Antibody Fv variants against a bacterial carrier domain

The starting design is an antibody Fv that sits across a helix and the neighbouring loops of a bacterial carrier domain-containing protein. All structures and outcomes here are computational predictions, and none comes from an assay. Residues are numbered sequentially along each chain, not by an antibody numbering scheme.

Target sequence: MTEDQIYAAIVEIISQTLDDKGLDVPEITPATEVLGDELGIDSLDLATLVSELEKKIGFDPFAKGFIEFKTVGELTKLYVR

Starting design: VH: EVQLVESGGGLVQPGGSLRLSCAASGFTFSSYVMSWVRQAPGKGLEWVSVILPEGIIGYADSVKGRFTISRHNSKNTLYLQMNSLRAEDTAVYYCARDHSREDVWGQGTTVTVSS VL: DIVMTQSPSFLSASVGDRVTITCRASQGDQADLAWYQQKPGKAPKLLIYAASKLGSGVPSRFSGSGSGTEFTLTISSLQPEDFATYYCQQTDFRLQATFGQGTKLEIK

This is the structural model for those sequences.
Amino acid sequence: MTEDQIYAAIVEIISQTLDDKGLDVPEITPATEVLGDELGIDSLDLATLVSELEKKIGFDPFAKGFIEFKTVGELTKLYVR
Amino acid sequence: EVQLVESGGGLVQPGGSLRLSCAASGFTFSSYVMSWVRQAPGKGLEWVSVILPEGIIGYADSVKGRFTISRHNSKNTLYLQMNSLRAEDTAVYYCARDHSREDVWGQGTTVTVSS
Amino acid sequence: DIVMTQSPSFLSASVGDRVTITCRASQGDQADLAWYQQKPGKAPKLLIYAASKLGSGVPSRFSGSGSGTEFTLTISSLQPEDFATYYCQQTDFRLQATFGQGTKLEIK
């Protein structure tokens, strides 16, 4: 998958997670912090997101340990091969 | 009224097995994160395991490979299968509805691992 | 695993005092922090979730603050019913959760 396709998948999953929780979906940009106050998702929602990305993309960038990230854009880049 | 009721605790020998159950009522069980937390006599809280609505699972290192968390959503029941039990597994085991503004805990069930 | 260290381990204070308990995590990576109260012989009760948000039905004298690896629980005016043991818990996106060792609060 291309970087743009990965980014779109992340935004889609976050938006669906917020919809499922009955929360408003804000504008999401590459600078949006994944666990920041803007989104209202938590670490377990992020765990679900990462699990879904592995299913879609076919690999887990965290398999060998944690890699620091804050933003949607930073997360996207971890999945680019 | 939201309730969690643990059962299945008891006395078991080292190396034995035991299955804990947690019956849930008063809420949409399938929609919630569920956890097991234990507390050895006179000690602090120790997280044991978590299961998400999507079925994603986490275990504490101390129990990984020996304990299995599961849920049966149509029966509103959480389980903890405990194998290869050790003396240090002796504790009160709580089930909890986790990851919400209002936590719910059971009364606990006591597991004693002793010869 | 993440190591959670609470300080102090024991605290003695008078009714009406302002009490602060600190929790430090060995890592703060994509994690949430909660505070729990436990009275003797009872199951724990959530006080604070997401570091600073008040749990349902929790008195407003309880507050939480902090981010990253350092967090505090504050009781603004200690009441007799606040005699308990307090735990922080961190949960991360890798589905690891860890309680601190606890802070026993004695009221004098």

Heavy-chain Val33, Leu52 and His99 gather around Leu44 of the target helix, while heavy-chain Glu54 and Ile56 meet target Thr48. Light-chain Asp32 and Thr91 hydrogen-bond to target Ser43, and light-chain Leu95 covers target Ala47. Light-chain Phe93 lies among target Ser43, Leu46, Val50, Phe62 and Phe66. Light-chain Asp29, Gln30 and Arg94 reach the target's loops. Each variant is made from the current lead, initially this design, and compared with it.

1. Heavy-chain E54S with light-chain A31I is predicted to be neutral. In CDR-H2, Glu54 rests against target Thr48, which the shorter serine only grazes. In CDR-L1, Ala31 brushes target Leu35 and Ser43, whereas isoleucine finds no lasting partner. Light-chain Phe93 also loses touch with target Ser43. These contacts may be peripheral, and the starting design remains the lead.

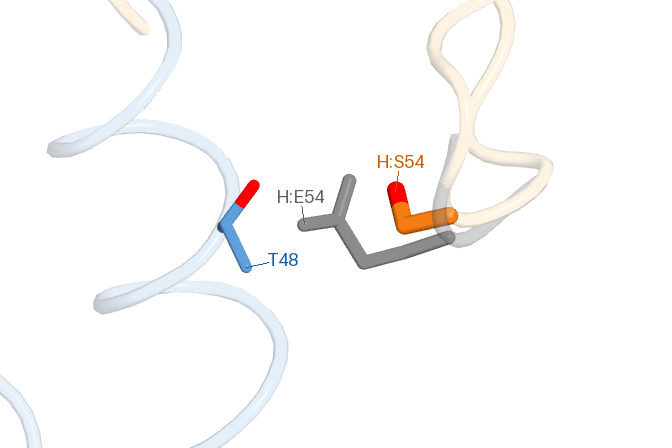
Heavy-chain E54S beside target Thr48, with the old side chain in gray, the new one in orange and target residues in blue. The close-ups each come from a single predicted structure, whose polar contacts are dashed; the description keeps to bonds found in a majority of the models.

2. Light-chain G28Q with light-chain D92N is predicted to be beneficial. Gly28 in CDR-L1 has no stable contact, while glutamine just reaches target Phe66. In CDR-L3, Asp92 skims target Ser43 and Leu44, and asparagine skims only Ser43. Light-chain Gln30 loses contact with target Leu46. Such faint changes do not explain the gain, though removing a negative charge may help near target Asp42. Both replacements are carried forward.

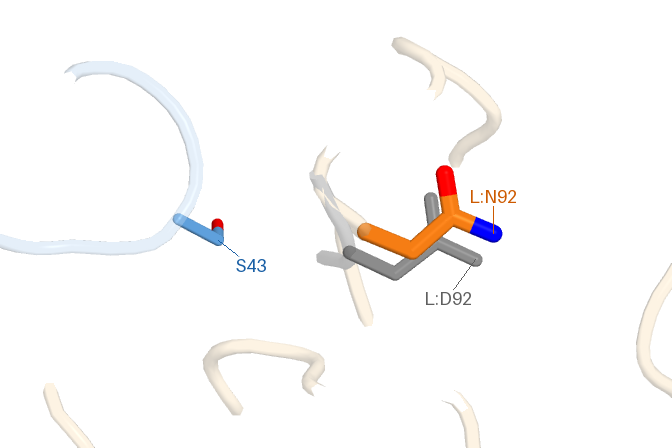
Light-chain D92N beside target Ser43.

3. Heavy-chain L52D is predicted to be very harmful. Leu52 in CDR-H2 lies against target Leu44, and with aspartate the complex has no reliable placement. The likely cause is that a carboxylate is costly to bury against a leucine and offers little nonpolar surface in return. The current lead stays.

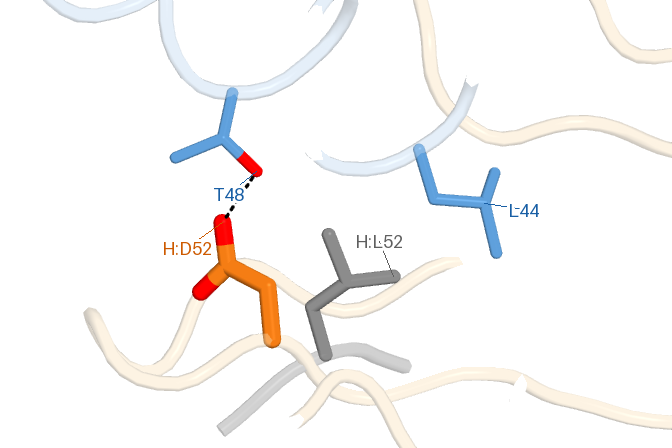
Heavy-chain L52D with target Leu44 and Thr48.

4. With heavy-chain E54L and light-chain L95M, predicted binding is weaker. Leucine at 54 gives up the close fit to target Thr48 for glancing contact with Thr48 and Glu52. Methionine at 95 in CDR-L3 covers target Ala47, as leucine does. Heavy-chain Ser100 gains a hydrogen bond to target Asp42, but heavy-chain His99 leaves target Leu44. Looser cover of the helix may be the cost, though either replacement could be responsible. Neither is kept.

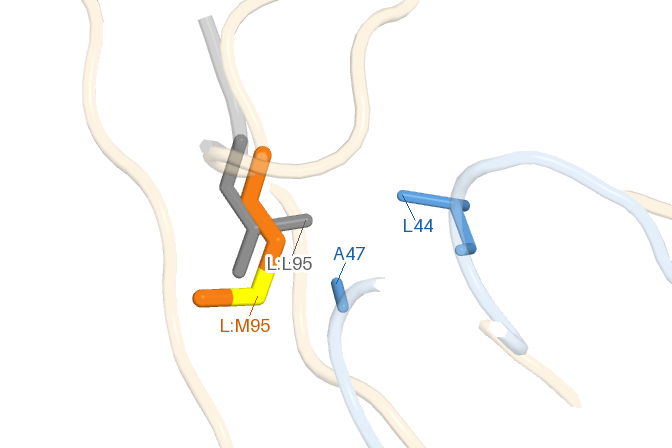
Light-chain L95M with target Leu44 and Ala47.

5. Light-chain Q30G is inferior by the score. Gln30 in CDR-L1 lies against target Leu35 and Phe66 and hydrogen-bonds to the backbone of target Phe69. Glycine keeps only fleeting contact with target Leu35, Ser43 and Phe66. Glutamine probably suits this spot because it combines reach with an amide that can bond to the loop backbone. It is retained.

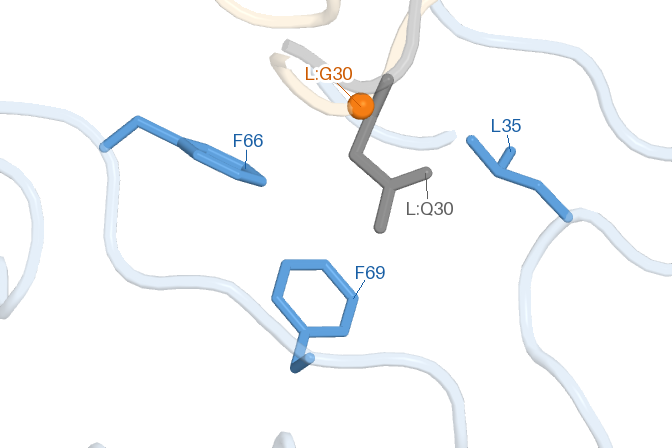
Light-chain Q30G with target Leu35, Phe66 and Phe69.

6. Heavy-chain I56V with light-chain F93D is predicted to be strongly deleterious. In the current lead, Ile56 in CDR-H2 meets target Thr48 and Ser51, and Phe93 in CDR-L3 nestles among target Leu46, Ala47, Val50, Phe62, Phe66 and Phe69. The variant cannot be placed with confidence. A charge in that hydrophobic pocket is the likelier cause, but the shorter valine is not tested separately. Both replacements are dropped.

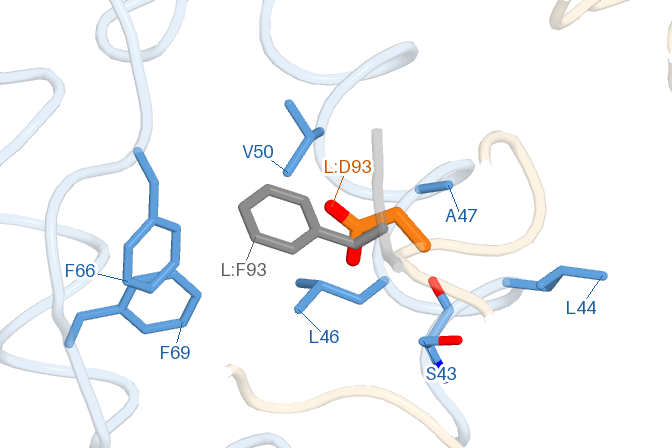
Light-chain F93D, laid onto the earlier design's pose, with target residues including Leu46, Val50, Phe66 and Phe69.

7. Heavy-chain L52M with light-chain L95M is predicted to be harmful. Met52 keeps leucine's contact with target Leu44, and Met95 touches Leu44 as well as target Ala47. Elsewhere, heavy-chain Glu54 parts from target Thr48, light-chain Phe93 from target Phe69, and light-chain Arg94 from target Phe62. The longer, more flexible methionines may shift how the Fv sits. L95M also appears in variant 4, but never alone, so its share is uncertain. The lead keeps both leucines.

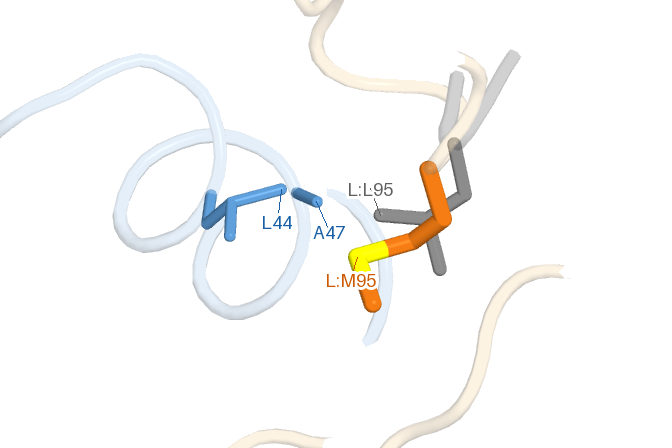
Light-chain L95M beside target Leu44 and Ala47.

8. Heavy-chain I56L with light-chain R94M is superior by the score. Leu56 meets target Thr48 and Ser51, just as isoleucine does. In CDR-L3, Arg94 forms a salt bridge with target Asp60 and leans on target Phe62, while methionine gives up both and settles against target Phe66. Nonpolar contact with that ring may be worth more than an exposed ion pair, although the credit cannot be divided between the replacements. This variant becomes the current lead.

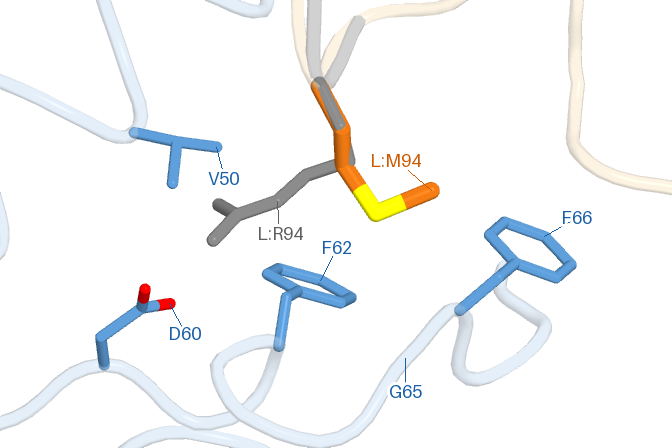
Light-chain R94M with target Val50, Asp60, Phe62, Gly65 and Phe66.

9. Heavy-chain L56I with light-chain F93R is far inferior by the score. Leu56 on target Thr48 and Ser51 and Phe93 in the hydrophobic pocket give way to a complex with no dependable arrangement. Earlier leads dock with Ile56, so suspicion falls mainly on arginine. Together with variant 6, this suggests that the pocket rejects charge of either sign. The current lead is unchanged.

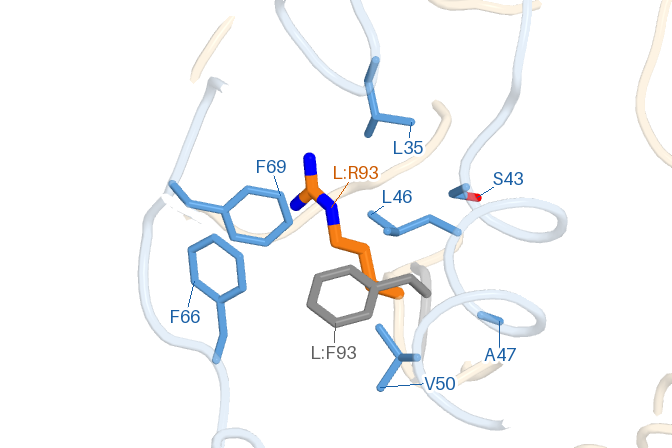
Light-chain F93R, laid onto the earlier design's pose, with target residues including Leu46, Val50, Phe66 and Phe69.

10. For heavy-chain L56I with light-chain Q30G, predicted binding is much weaker. Isoleucine keeps leucine's contact with target Ser51 but not with Thr48. Glycine loses glutamine's hydrogen bond to the target Phe69 backbone and its firm contact with Phe66, merely brushing Leu35, Ser43 and Phe66. The drop exceeds that for Q30G alone in variant 5, hinting that Leu56 contributes, though the two variants come from different leads. Neither replacement is adopted.

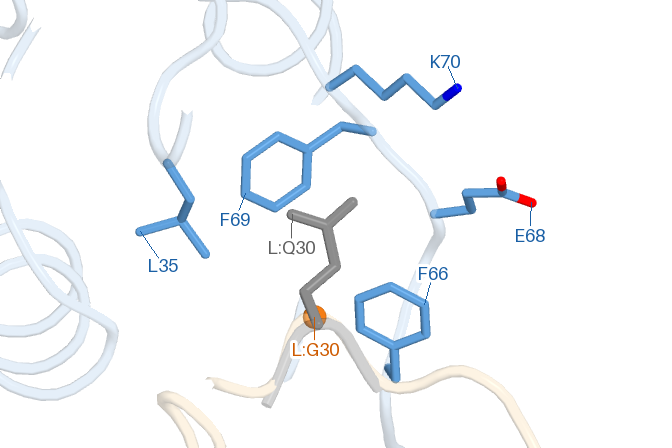
Light-chain Q30G with target Leu35, Phe66, Glu68, Phe69 and Lys70.

11. Light-chain D29R is predicted to be helpful. Both aspartate and arginine at this CDR-L1 position lie against target Phe66. Neighbouring light-chain Gln30 shifts off Phe66 and onto target Leu46 and Phe69. Arginine's long chain and positive charge plausibly suit an aromatic ring on an acidic target, and the reseated glutamine may add to the gain. Arg29 joins the current lead.

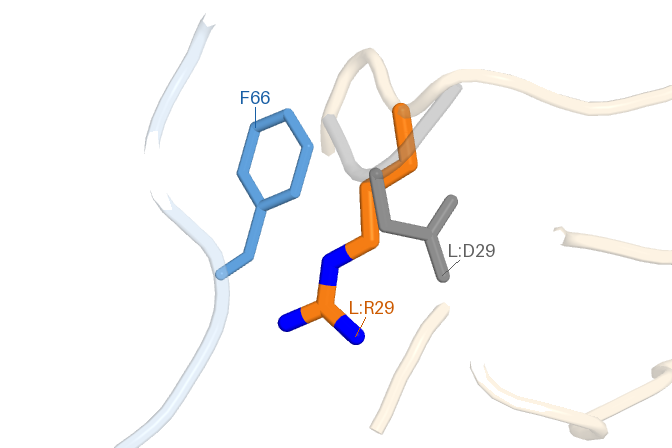
Light-chain D29R beside target Phe66.

12. Light-chain R29I is predicted to be highly deleterious. Unlike arginine on target Phe66, isoleucine makes no persistent contact with the target, and light-chain Gln30 loses target Leu46. A nonpolar side chain is evidently not enough here. Branching near the backbone may disturb CDR-L1, but the contacts do not fully explain so large a drop. Arg29 stays.

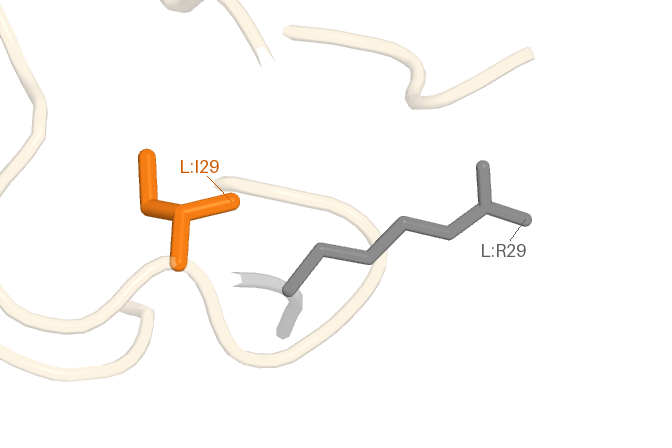
Light-chain R29I, with the old binder laid onto the new pose and no target residue close enough to be drawn.

13. Predicted binding is weaker with light-chain D32Q. Asp32 in CDR-L1 hydrogen-bonds to both the side chain and the backbone of target Ser43, despite lying near the like charge of target Asp42. Glutamine still touches both residues and removes the repulsion, but forms neither bond. Light-chain Gln30 also loses target Leu35 and Leu46. The short carboxylate's bonds at the start of the helix seem to outweigh the charge penalty, and the lead keeps Asp32.

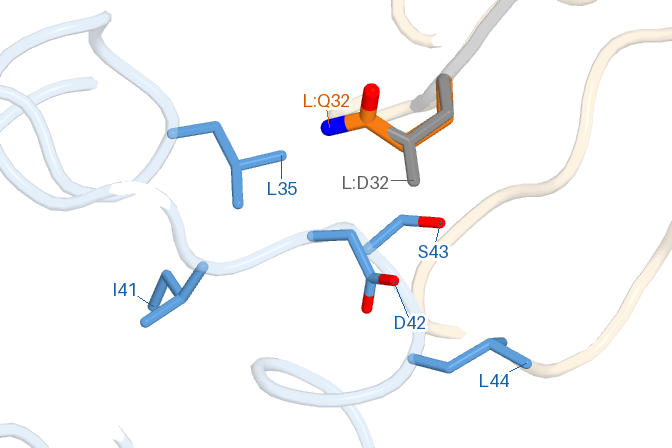
Light-chain D32Q with target Leu35, Ile41, Asp42, Ser43 and Leu44.

14. Heavy-chain V33M with light-chain D32Q is predicted to be severely harmful. Methionine at 33 in CDR-H1 touches target Leu44, as valine does, but heavy-chain Leu52 no longer reaches it. Gln32 again lacks aspartate's bonds to target Ser43 and now meets only target Asp42, while light-chain Gln30 leaves target Leu46 and Phe69. Since D32Q alone costs less on the same lead, V33M appears to add a penalty, perhaps by crowding the space around Leu44. The variant is set aside.

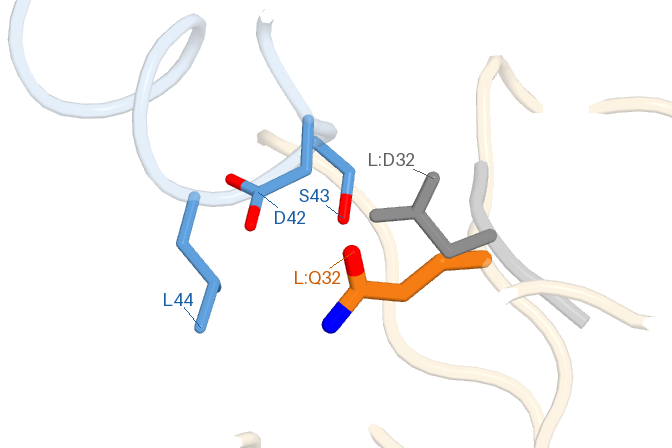
Light-chain D32Q with target Asp42, Ser43 and Leu44.

15. Light-chain Q30G, this time next to Arg29, is predicted to be deleterious. Here Gln30 rests on target Leu35, Leu46 and Phe69 and bonds to the Phe69 backbone, whereas glycine only skims target Leu35, Ser43 and Phe66. That hydrogen bond is lost in variants 5 and 10 too, which suggests it is central to glutamine's role. The current lead holds.

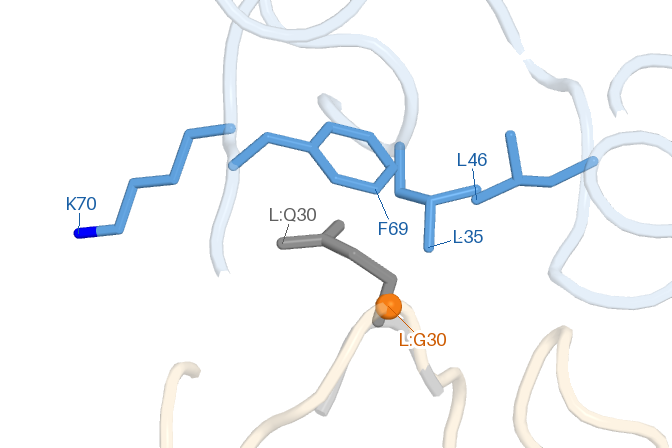
Light-chain Q30G with target Leu35, Leu46, Phe69 and Lys70.

16. Light-chain R29G with light-chain F93M is inferior by the score. Glycine trades arginine's contact with target Phe66 for a faint one with target Glu68. Met93 keeps phenylalanine's contacts with target Leu46, Val50, Phe62 and Phe69 but also misses Phe66, while light-chain Met94 gains target Phe62. The pocket seems to accept methionine more readily than a charged residue. Uncovering Phe66 may explain the loss, and both replacements could contribute. Neither is carried forward.

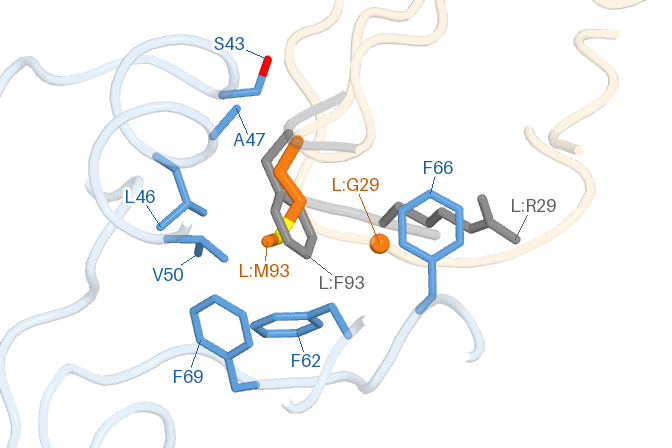
Light-chain F93M and R29G with target residues including Leu46, Val50, Phe62, Phe66 and Phe69.

The best design overall is variant 11, which carries heavy-chain I56L and light-chain G28Q, D29R, D92N and R94M. Its predicted binding is far stronger than that of the starting design, and its interface is modelled with confidence.

Final design: VH: EVQLVESGGGLVQPGGSLRLSCAASGFTFSSYVMSWVRQAPGKGLEWVSVILPEGLIGYADSVKGRFTISRHNSKNTLYLQMNSLRAEDTAVYYCARDHSREDVWGQGTTVTVSS VL: DIVMTQSPSFLSASVGDRVTITCRASQQRQADLAWYQQKPGKAPKLLIYAASKLGSGVPSRFSGSGSGTEFTLTISSLQPEDFATYYCQQTNFMLQATFGQGTKLEIK

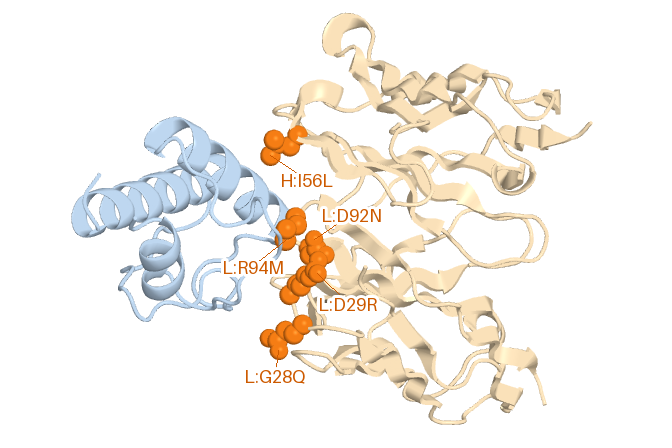
The whole final complex, with the target in pale blue, the binder in pale orange and side chains that differ from the start as orange spheres.

Along the target helix, the predictions favor compact nonpolar side chains: heavy-chain Val33 and Leu52, joined by His99, around target Leu44, and light-chain Leu95 over target Ala47. Heavy-chain Leu56 sits by target Ser51, and heavy-chain position 54 appears more forgiving. They also favor a large hydrophobic residue at light-chain 93, with phenylalanine in the best design, to fill the pocket of target Leu46, Val50, Phe62, Phe66 and Phe69. Long side chains, light-chain Arg29 and Met94, flank target Phe66. The polar anchors to preserve are light-chain Asp32 and the light-chain Thr91 backbone on target Ser43, and light-chain Gln30 on the target Phe69 backbone.

The predictions disfavor aspartate at heavy-chain 52, isoleucine at light-chain 29, glycine at light-chain 30, and giving up the hydrogen bonds of light-chain Asp32 to relieve its charge repulsion. On the evidence of paired replacements, they also argue against charge at light-chain 93 and against methionine in place of the valine and leucines that cover the helix.